Reshaping a minibinder against S-ribosylhomocysteine lyase

The starting design was a 92-residue minibinder that laid a three-stranded sheet against strands and nearby loops of its target, S-ribosylhomocysteine lyase from Prevotellaceae. Every structure and outcome here reflects a computer's prediction of the interface, not a laboratory measurement.

Target sequence: MEKIESFKVNHLDLHRGVYVSRFDDYGGHKVTTIDIRVCRPYEDATMPAPAIHTIEHLGATFLRQMSSLDKNIIYFGPMGCQTGFYLVLSGAFTSHEVLPAIKEMFKYIANFEGALPGGTEQECGNCYFHDLRRARKIAHNFFNEILINPGIRNLNYPK

Starting binder sequence: MTAEELAEFINEEENRNLLAKFLGGGPSRFEIAAVLEPSGDLFIIIFDGKNIFALVFTAAQAEEYDEETIEDFLKKVAKKYKEELEKRLASN

Folding the sequences together gives this model.
Amino acid sequence: MEKIESFKVNHLDLHRGVYVSRFDDYGGHKVTTIDIRVCRPYEDATMPAPAIHTIEHLGATFLRQMSSLDKNIIYFGPMGCQTGFYLVLSGAFTSHEVLPAIKEMFKYIANFEGALPGGTEQECGNCYFHDLRRARKIAHNFFNEILINPGIRNLNYPK
Amino acid sequence: MTAEELAEFINEEENRNLLAKFLGGGPSRFEIAAVLEPSGDLFIIIFDGKNIFALVFTAAQAEEYDEETIEDFLKKVAKKYKEELEKRLASN
Repeated sequence: MEKIESFKVNHLDLHRGVYVSRFDDYGGHKVTTIDIRVCRPYEDATMPAPAIHTIEHLGATFLRQMSSLDKNIIYFGPMGCQTGFYLVLSGAFTSHEVLPAIKEMFKYIANFEGALPGGTEQECGNCYFHDLRRARKIAHNFFNEILINPGIRNLNYPK
Repeated sequence: MTAEELAEFINEEENRNLLAKFLGGGPSRFEIAAVLEPSGDLFIIIFDGKNIFALVFTAAQAEEYDEETIEDFLKKVAKKYKEELEKRLASN
């Protein structure tokens, strides 16, 4: 697996989707990094931090408790640029293989109606509060606009 | 330091060895890589012989550090590693 694909990504042309950004081998353990790109980096508004925090919480819960990927999760968390999330997996995966779990994750988030932990300083320090309403809308739109019927540009980095 | 500069600095053998020391072992016990993602985030990958950990820092977090404070960053990495290790052990 070459690192070159992640260095060649033109963010001006990057669409929304689910991409393999890199594949690595550490001591014989294969590791796949998934770019879950919810927003186009230069064309779309970024996600607000409280909504990102809610998506991260619910997404991690789903991936670890309700998905076929639960034993493969190394890391799930937001990008600093606020346009997407990383999913780092133990094993070799393609976008197509990961897509079903990602679809179900965003469907779960879009339909979530439960309570979330409050954003008190003791619970989060000075970290993000939740925004479930915005998180559900973001997840609903990403699921319906992209994940339910992705094209080639939604699963393969542009050249 | 930028995230790129910090990644390059951590990938130097001396700094990987120092991080391994803070992780609680010797250089031969841990495989450590600092990776810059194209989106600008810094990944610190730690393989402790059994488990792989990915610790992620934003470019803004990386810029809080320089060569004089690098040890503070490495100690923060080690603290996050230990916290993640404890979480994995507690989930059994």

On the binder's first strand, E31 touched target Y26 and hydrogen-bonded to the backbone of target G27, while V35 met target R22. Binder E37, S39, D41 and F43 gathered around target Y86, with D41 also bonding to the backbone of target G80. Binder I45, F47 and I52 covered target Y26, H29, V31 and I74, and binder V56 and T58 met target Y75 and G80, respectively. Each round mutated the template, meaning the best design up to that point.

Once V35->F was made in round 1, the predicted interaction with the target was strengthened. This first-strand position lay against target R22 before and after, and binder F47 gained a contact with target Y26. An aromatic ring offers an arginine a broader face than valine does, which may explain the gain. The variant became the template.

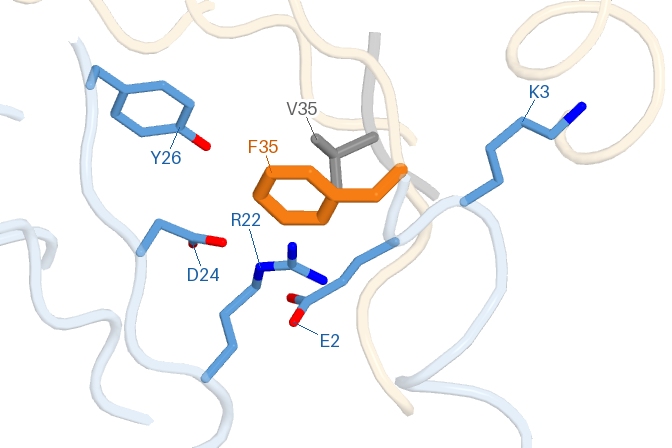
V35->F near target R22, D24 and Y26, with the old side chain gray, the new one orange and target residues blue. Dashes in these pictures mark polar contacts in a single prediction; the text counts only contacts that most of the models share.

Round 2 set L36->D/E37->P against the template, and the variant was predicted to bind more weakly. On the first strand, binder L36 had only grazed target S6, whereas D36 formed a salt bridge with target K8. Binder P37 kept the contact with target Y86 but lost the glutamate's hydrogen bond to target S21. Proline lacks a backbone NH and suits strands poorly, which may have outweighed the new charge pairing. Neither mutation was kept.

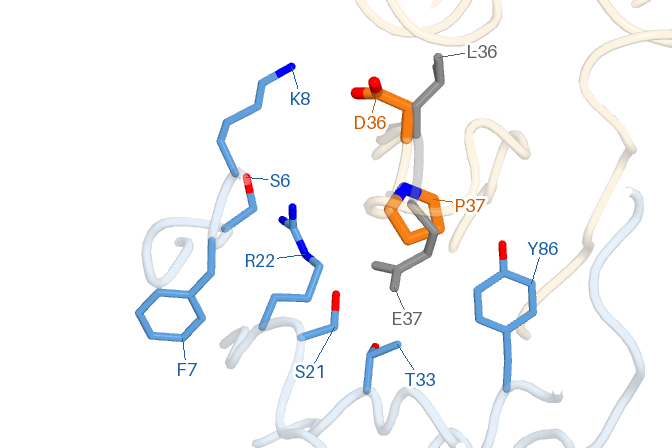
L36->D/E37->P with target S6, K8, S21 and Y86.

For I45->F/A54->F in round 3, the modelled interface bound far worse. Binder F45, on the second strand, still met target Y26. On the third strand, F54 traded alanine's contact with target Y75 for target Y26, V31, I74 and V88. Meanwhile, binder E31 lost its hold on target Y26 and G27. Two added rings probably crowded this patch, and the pair was dropped.

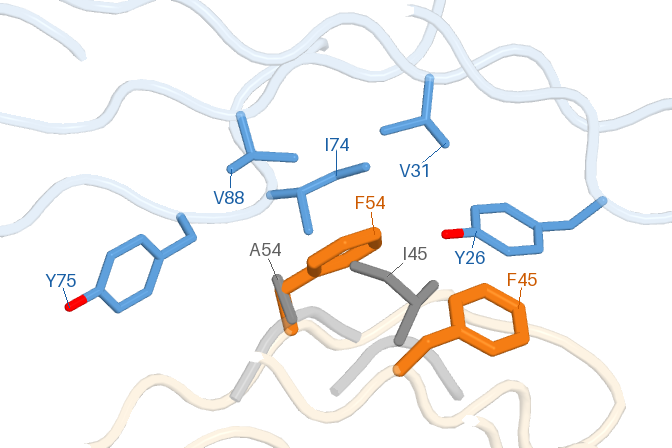
I45->F/A54->F with target Y26, V31, I74, Y75 and V88.

In round 4, N11->Q/F35->E/E37->R/D41->S behaved as a severely compromised binder in the prediction. It could not be placed reliably on the target, so there were no new contacts to read. Binder N11, in the first helix, had been outside the interface, but the other mutations removed the ring beside target R22 and the carboxylates bonding to target S21, G80 and Y86. Any of these could have contributed, and the template stood.

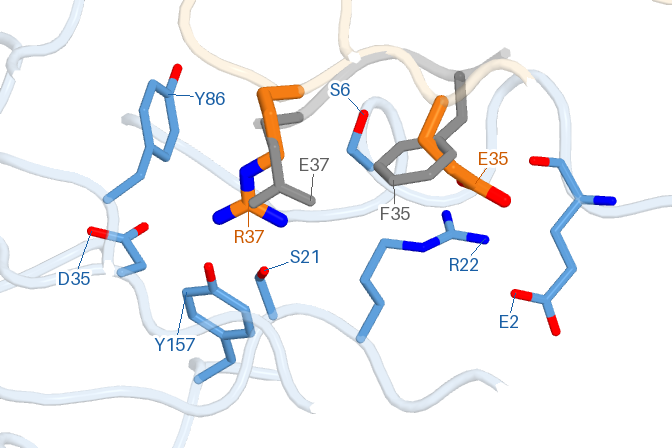
F35->E/E37->R laid onto the earlier design's pose, with target S21, R22 and Y86.

Round 5 flagged P38->L/R88->A as probably making little difference to predicted affinity. In the loop after the first strand, binder L38 kept proline's contact with target V9 and its backbone bond to target H11, and added side-chain contacts with target H11 and Y157. In the fourth helix, A88 gave up arginine's faint touch on target I74. Binder S39 switched its hydrogen bond from target Y86 to target R37, and binder T58 left target G80. Gains and losses may have cancelled, and the template was retained.

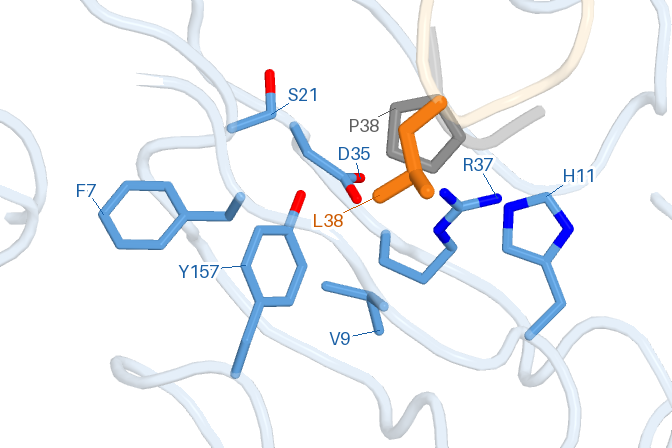
P38->L with target V9, H11, R37 and Y157.

With A33->T/E37->H/D41->P/V56->A in round 6, the computed interaction was badly undermined. Binder T33 remained marginal near target Y26, A56 still met target Y75, and H37 stayed against target Y86 without the bond to target S21. Binder P41, on the second strand, could not reproduce aspartate's hydrogen bonds to target G80 and Y86. That loss is a plausible cause, despite new backbone bonds from binder S39 to target G80 and C81, although no mutation was tested alone. The set was discarded.

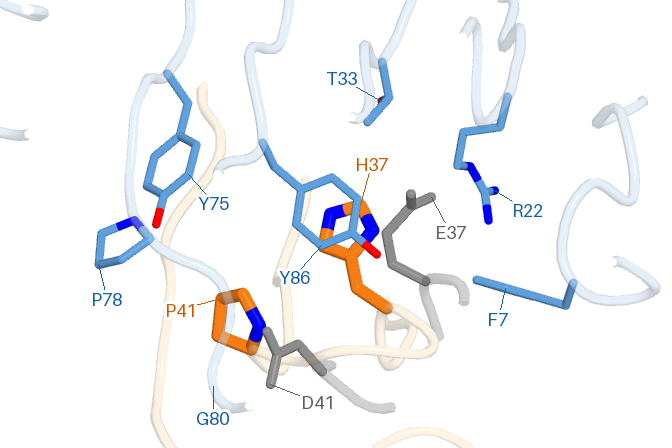
E37->H/D41->P with target Y75, G80 and Y86.

Round 7 compared E4->L/E8->W/A33->M/D41->Y with the template, and predicted binding was far weaker. No dependable bound arrangement emerged. The two first-helix glutamates had made no lasting target contact, and binder A33 had only brushed target Y26. Suspicion therefore falls on position 41, where a bulky ring replaced the small carboxylate bridging target G80 and Y86. Nothing was carried forward.

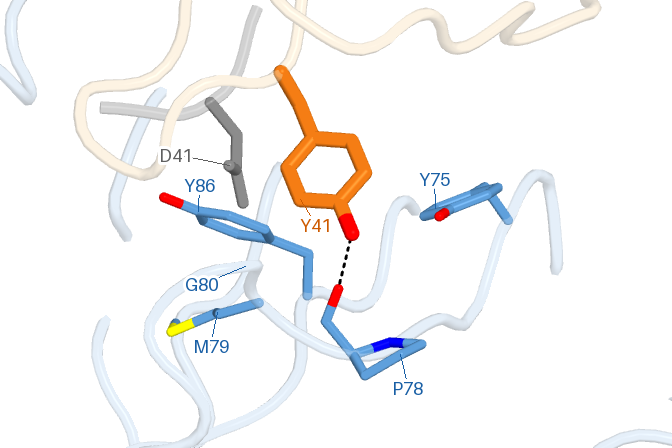
D41->Y with target M79, G80 and Y86.

For S39->W in round 8, the interface was expected to bind worse. This loop serine had touched target M79 and hydrogen-bonded to target Y86. Tryptophan instead reached target H11, R37 and P41, bonding to the histidine, while neighboring binder P38 lost target V9 and H11. The large ring apparently could not occupy serine's niche, and its new contacts did not compensate. Serine stayed in the template.

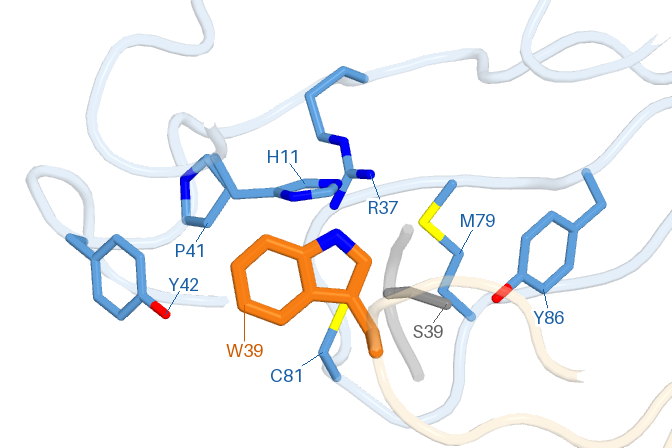
S39->W with target H11, R37, P41, M79 and Y86.

Round 9's variant, E37->V/F53->Q, was modelled as a poorer binder. Binder V37 kept target Y86 but not the bond to target S21, and third-strand Q53 skimmed target I74 just as phenylalanine had. Although unchanged itself, binder D41 lost both its hydrogen bond and its packing with target Y86. That indirect disturbance may account for the decline, and the pair was set aside.

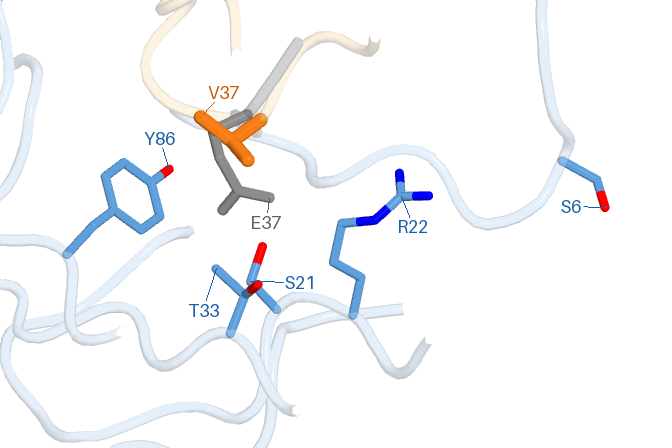
E37->V with target S21, R22 and Y86.

Round 10 flagged I10->V/E31->I/F35->Q/E37->A for a predicted loss of affinity. Binder position 10, in the first helix, stayed away from the target. Binder I31 still touched target Y26, but its nonpolar side chain could not bond to the target G27 backbone. Binder Q35 stayed beside target R22 and bonded to target Y26, while A37 kept only target Y86. Losing the ring at 35 would fit round 1, though the other changes may share the blame. The template was unchanged.

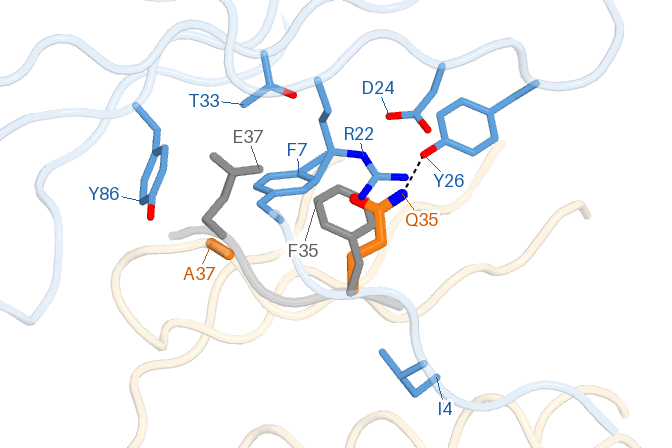
F35->Q/E37->A with target R22, Y26 and Y86.

Once E4->D/E37->L/F43->Y/K50->P was introduced in round 11, the predicted interaction was severely weakened, and the binder found no trustworthy position. Binder E4 and the loop residue K50 had lacked stable target contacts, whereas E37 and second-strand F43 had both leaned on target Y86. Without a bound structure, the causes could not be separated. The variant was dropped.

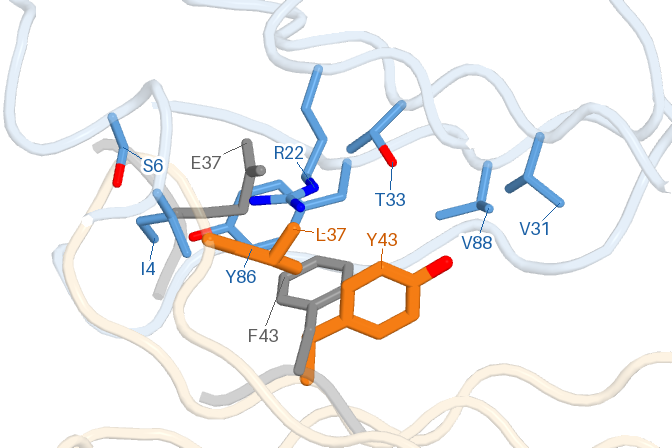
E37->L/F43->Y with target T33, Y86 and V88.

Round 12 weighed F43->Y alone against the template, and it was predicted to bind far more weakly. The ring lost target Y86 and instead met target T33 and V88, hydrogen-bonding to the threonine, while binder F47 lost target G27. Accommodating the hydroxyl seems to have pulled the ring from a better position. This mutation may also have been enough to explain round 11. Phenylalanine was kept.

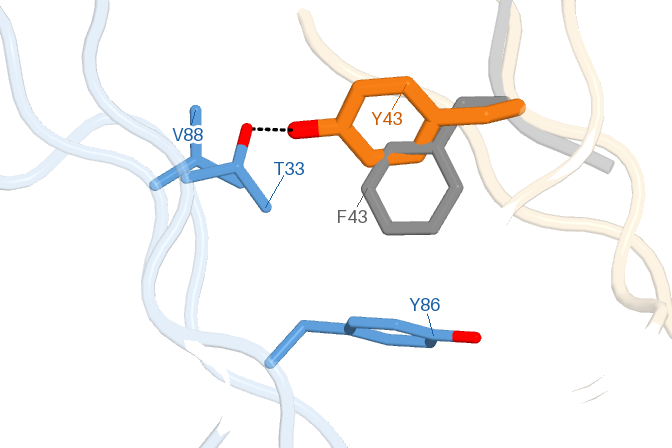
F43->Y with target T33, Y86 and V88.

For N51->Y in round 13, the modelled interface bound about as well as before. Neither side chain at this binder loop position engaged the target. The backbone bond from binder P38 to target H11 disappeared without evident cost, suggesting that it contributed little. The template remained in place.

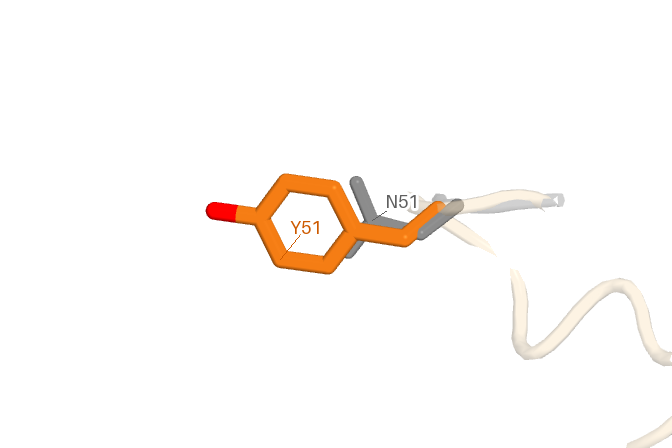
N51->Y, with no target residue close enough to be drawn.

In round 14, E37->M/S39->A behaved as an improved binder in the prediction. Binder M37 gave up the bond to target S21 but lay against target R22 as well as Y86. Binder A39 kept target M79 while losing serine's bond to target Y86. Methionine's long, flexible, nonpolar chain may fill this space better than the earlier replacements, and alanine preserved a small loop residue, although neither can be credited separately. The lost S21 bond alone was thus unlikely to explain the earlier setbacks. Both mutations entered the template.

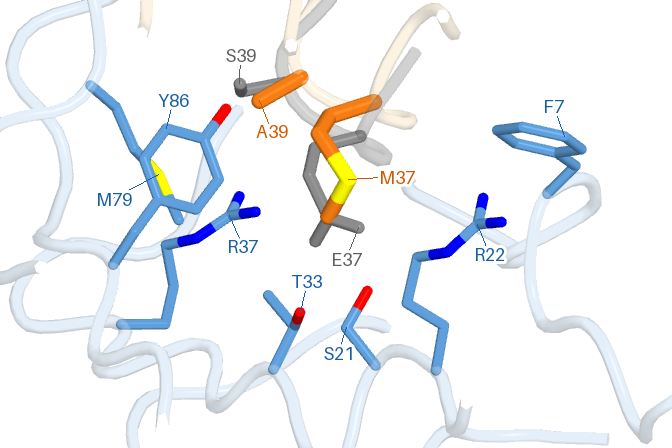
E37->M/S39->A with target S21, R22, M79 and Y86.

Round 15 flagged E31->L/P38->I/I52->W/T58->G for a large predicted loss of affinity. The binder shifted on the target. Its L31 lost target Y26 and G27, its loop residue G58 lost target G80, and its I38 moved from target F7 and V9 to target R22, T33 and Y86. On the third strand, W52 kept target H29, V31 and I74 but exchanged target Y26 for S90. Binder I45 and F47 also left target Y26. Added bulk at 52 and the missing bond at 31 may together have dislodged this side of the sheet. None of the mutations was kept.

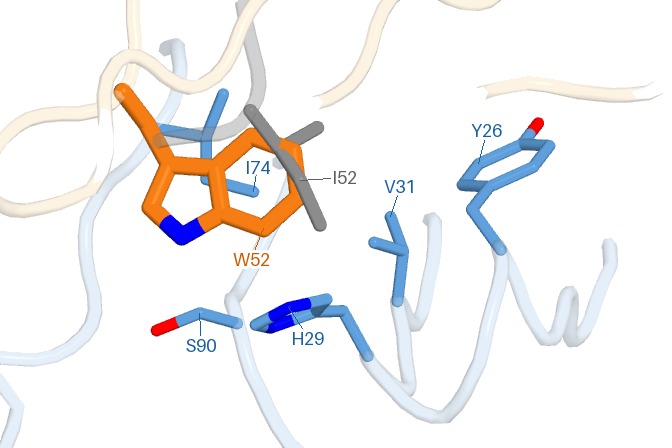
I52->W with target Y26, H29, V31, I74 and S90.

Once F30->Y/A54->V was made in round 16, the predicted interaction was essentially preserved. Binder loop position 30 stayed out of contact. Binder V54 retained target Y75 and added target I74 and V88, so valine seemed to fit this hydrophobic patch, but the extra contacts brought no clear benefit. The template did not change.

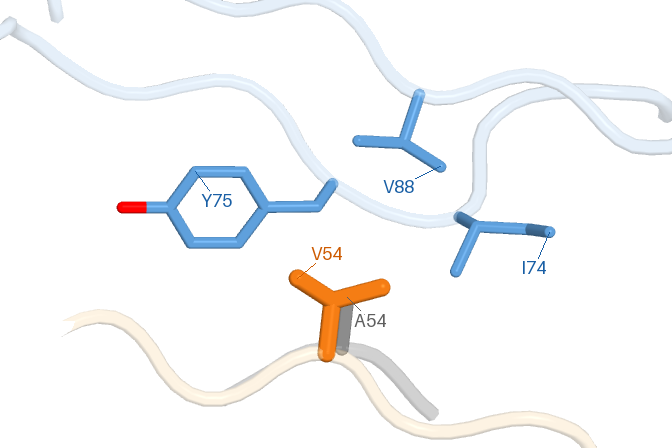
A54->V with target I74, Y75 and V88.

Round 17 set N11->M/S28->E/I45->V/A54->V against the template, and the variant was predicted to bind more tightly. Binder M11 and the loop residue E28 made no sustained target contact, like their predecessors. Binder V45 kept target Y26, V54 again met target I74, Y75 and V88, and binder A33 settled against target Y26. Since A54->V had brought no gain in round 16, trimming position 45 may have made room for it, though the two noncontacting mutations could also have helped. All four were carried forward.

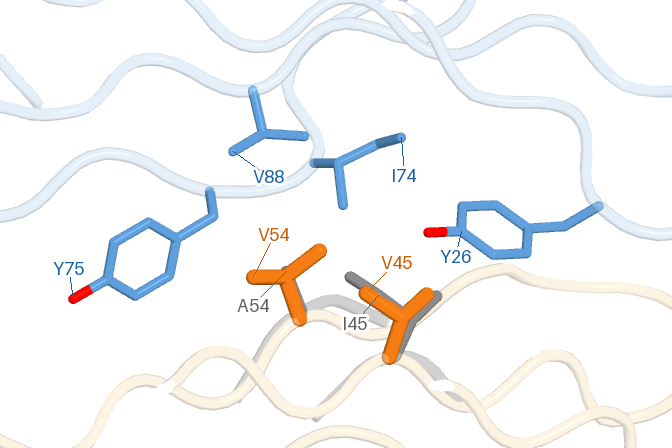
I45->V/A54->V with target Y26, I74, Y75 and V88.

That variant was the best design overall. It carried N11->M/S28->E/V35->F/E37->M/S39->A/I45->V/A54->V, had a confidently modelled interface, and was predicted to bind far better than the start.

Final binder sequence: MTAEELAEFIMEEENRNLLAKFLGGGPERFEIAAFLMPAGDLFIVIFDGKNIFVLVFTAAQAEEYDEETIEDFLKKVAKKYKEELEKRLASN

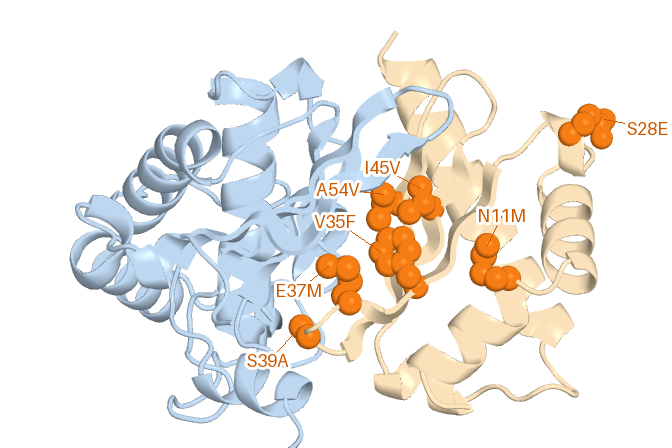
The whole final complex, with the target pale blue, the binder pale orange and side chains that differ from the start as orange spheres.

For this target, the predictions favored a closely fitted, mostly nonpolar sheet. Around target R22, Y86 and M79, they favored phenylalanine at binder positions 35 and 43, and flexible methionine at 37 together with small alanine at 39. Over target Y26, V31, I74, Y75 and V88, they favored modest aliphatic side chains at binder positions 45, 52, 54 and 56, flanked by F47. The best design also kept binder E31 and D41, whose carboxylates bonded to the target backbone at G27 and G80. Every variant replacing either fared worse, though always with other mutations present.

The clearest things to avoid were tyrosine at binder position 43 and tryptophan at 39. On the weaker evidence of combined mutations, the predictions also disfavored proline in the contacting strands, tryptophan at 52, and paired rings at 45 and 54. New hydrogen bonds or extra contacts were seldom enough when they displaced a side chain that already fitted.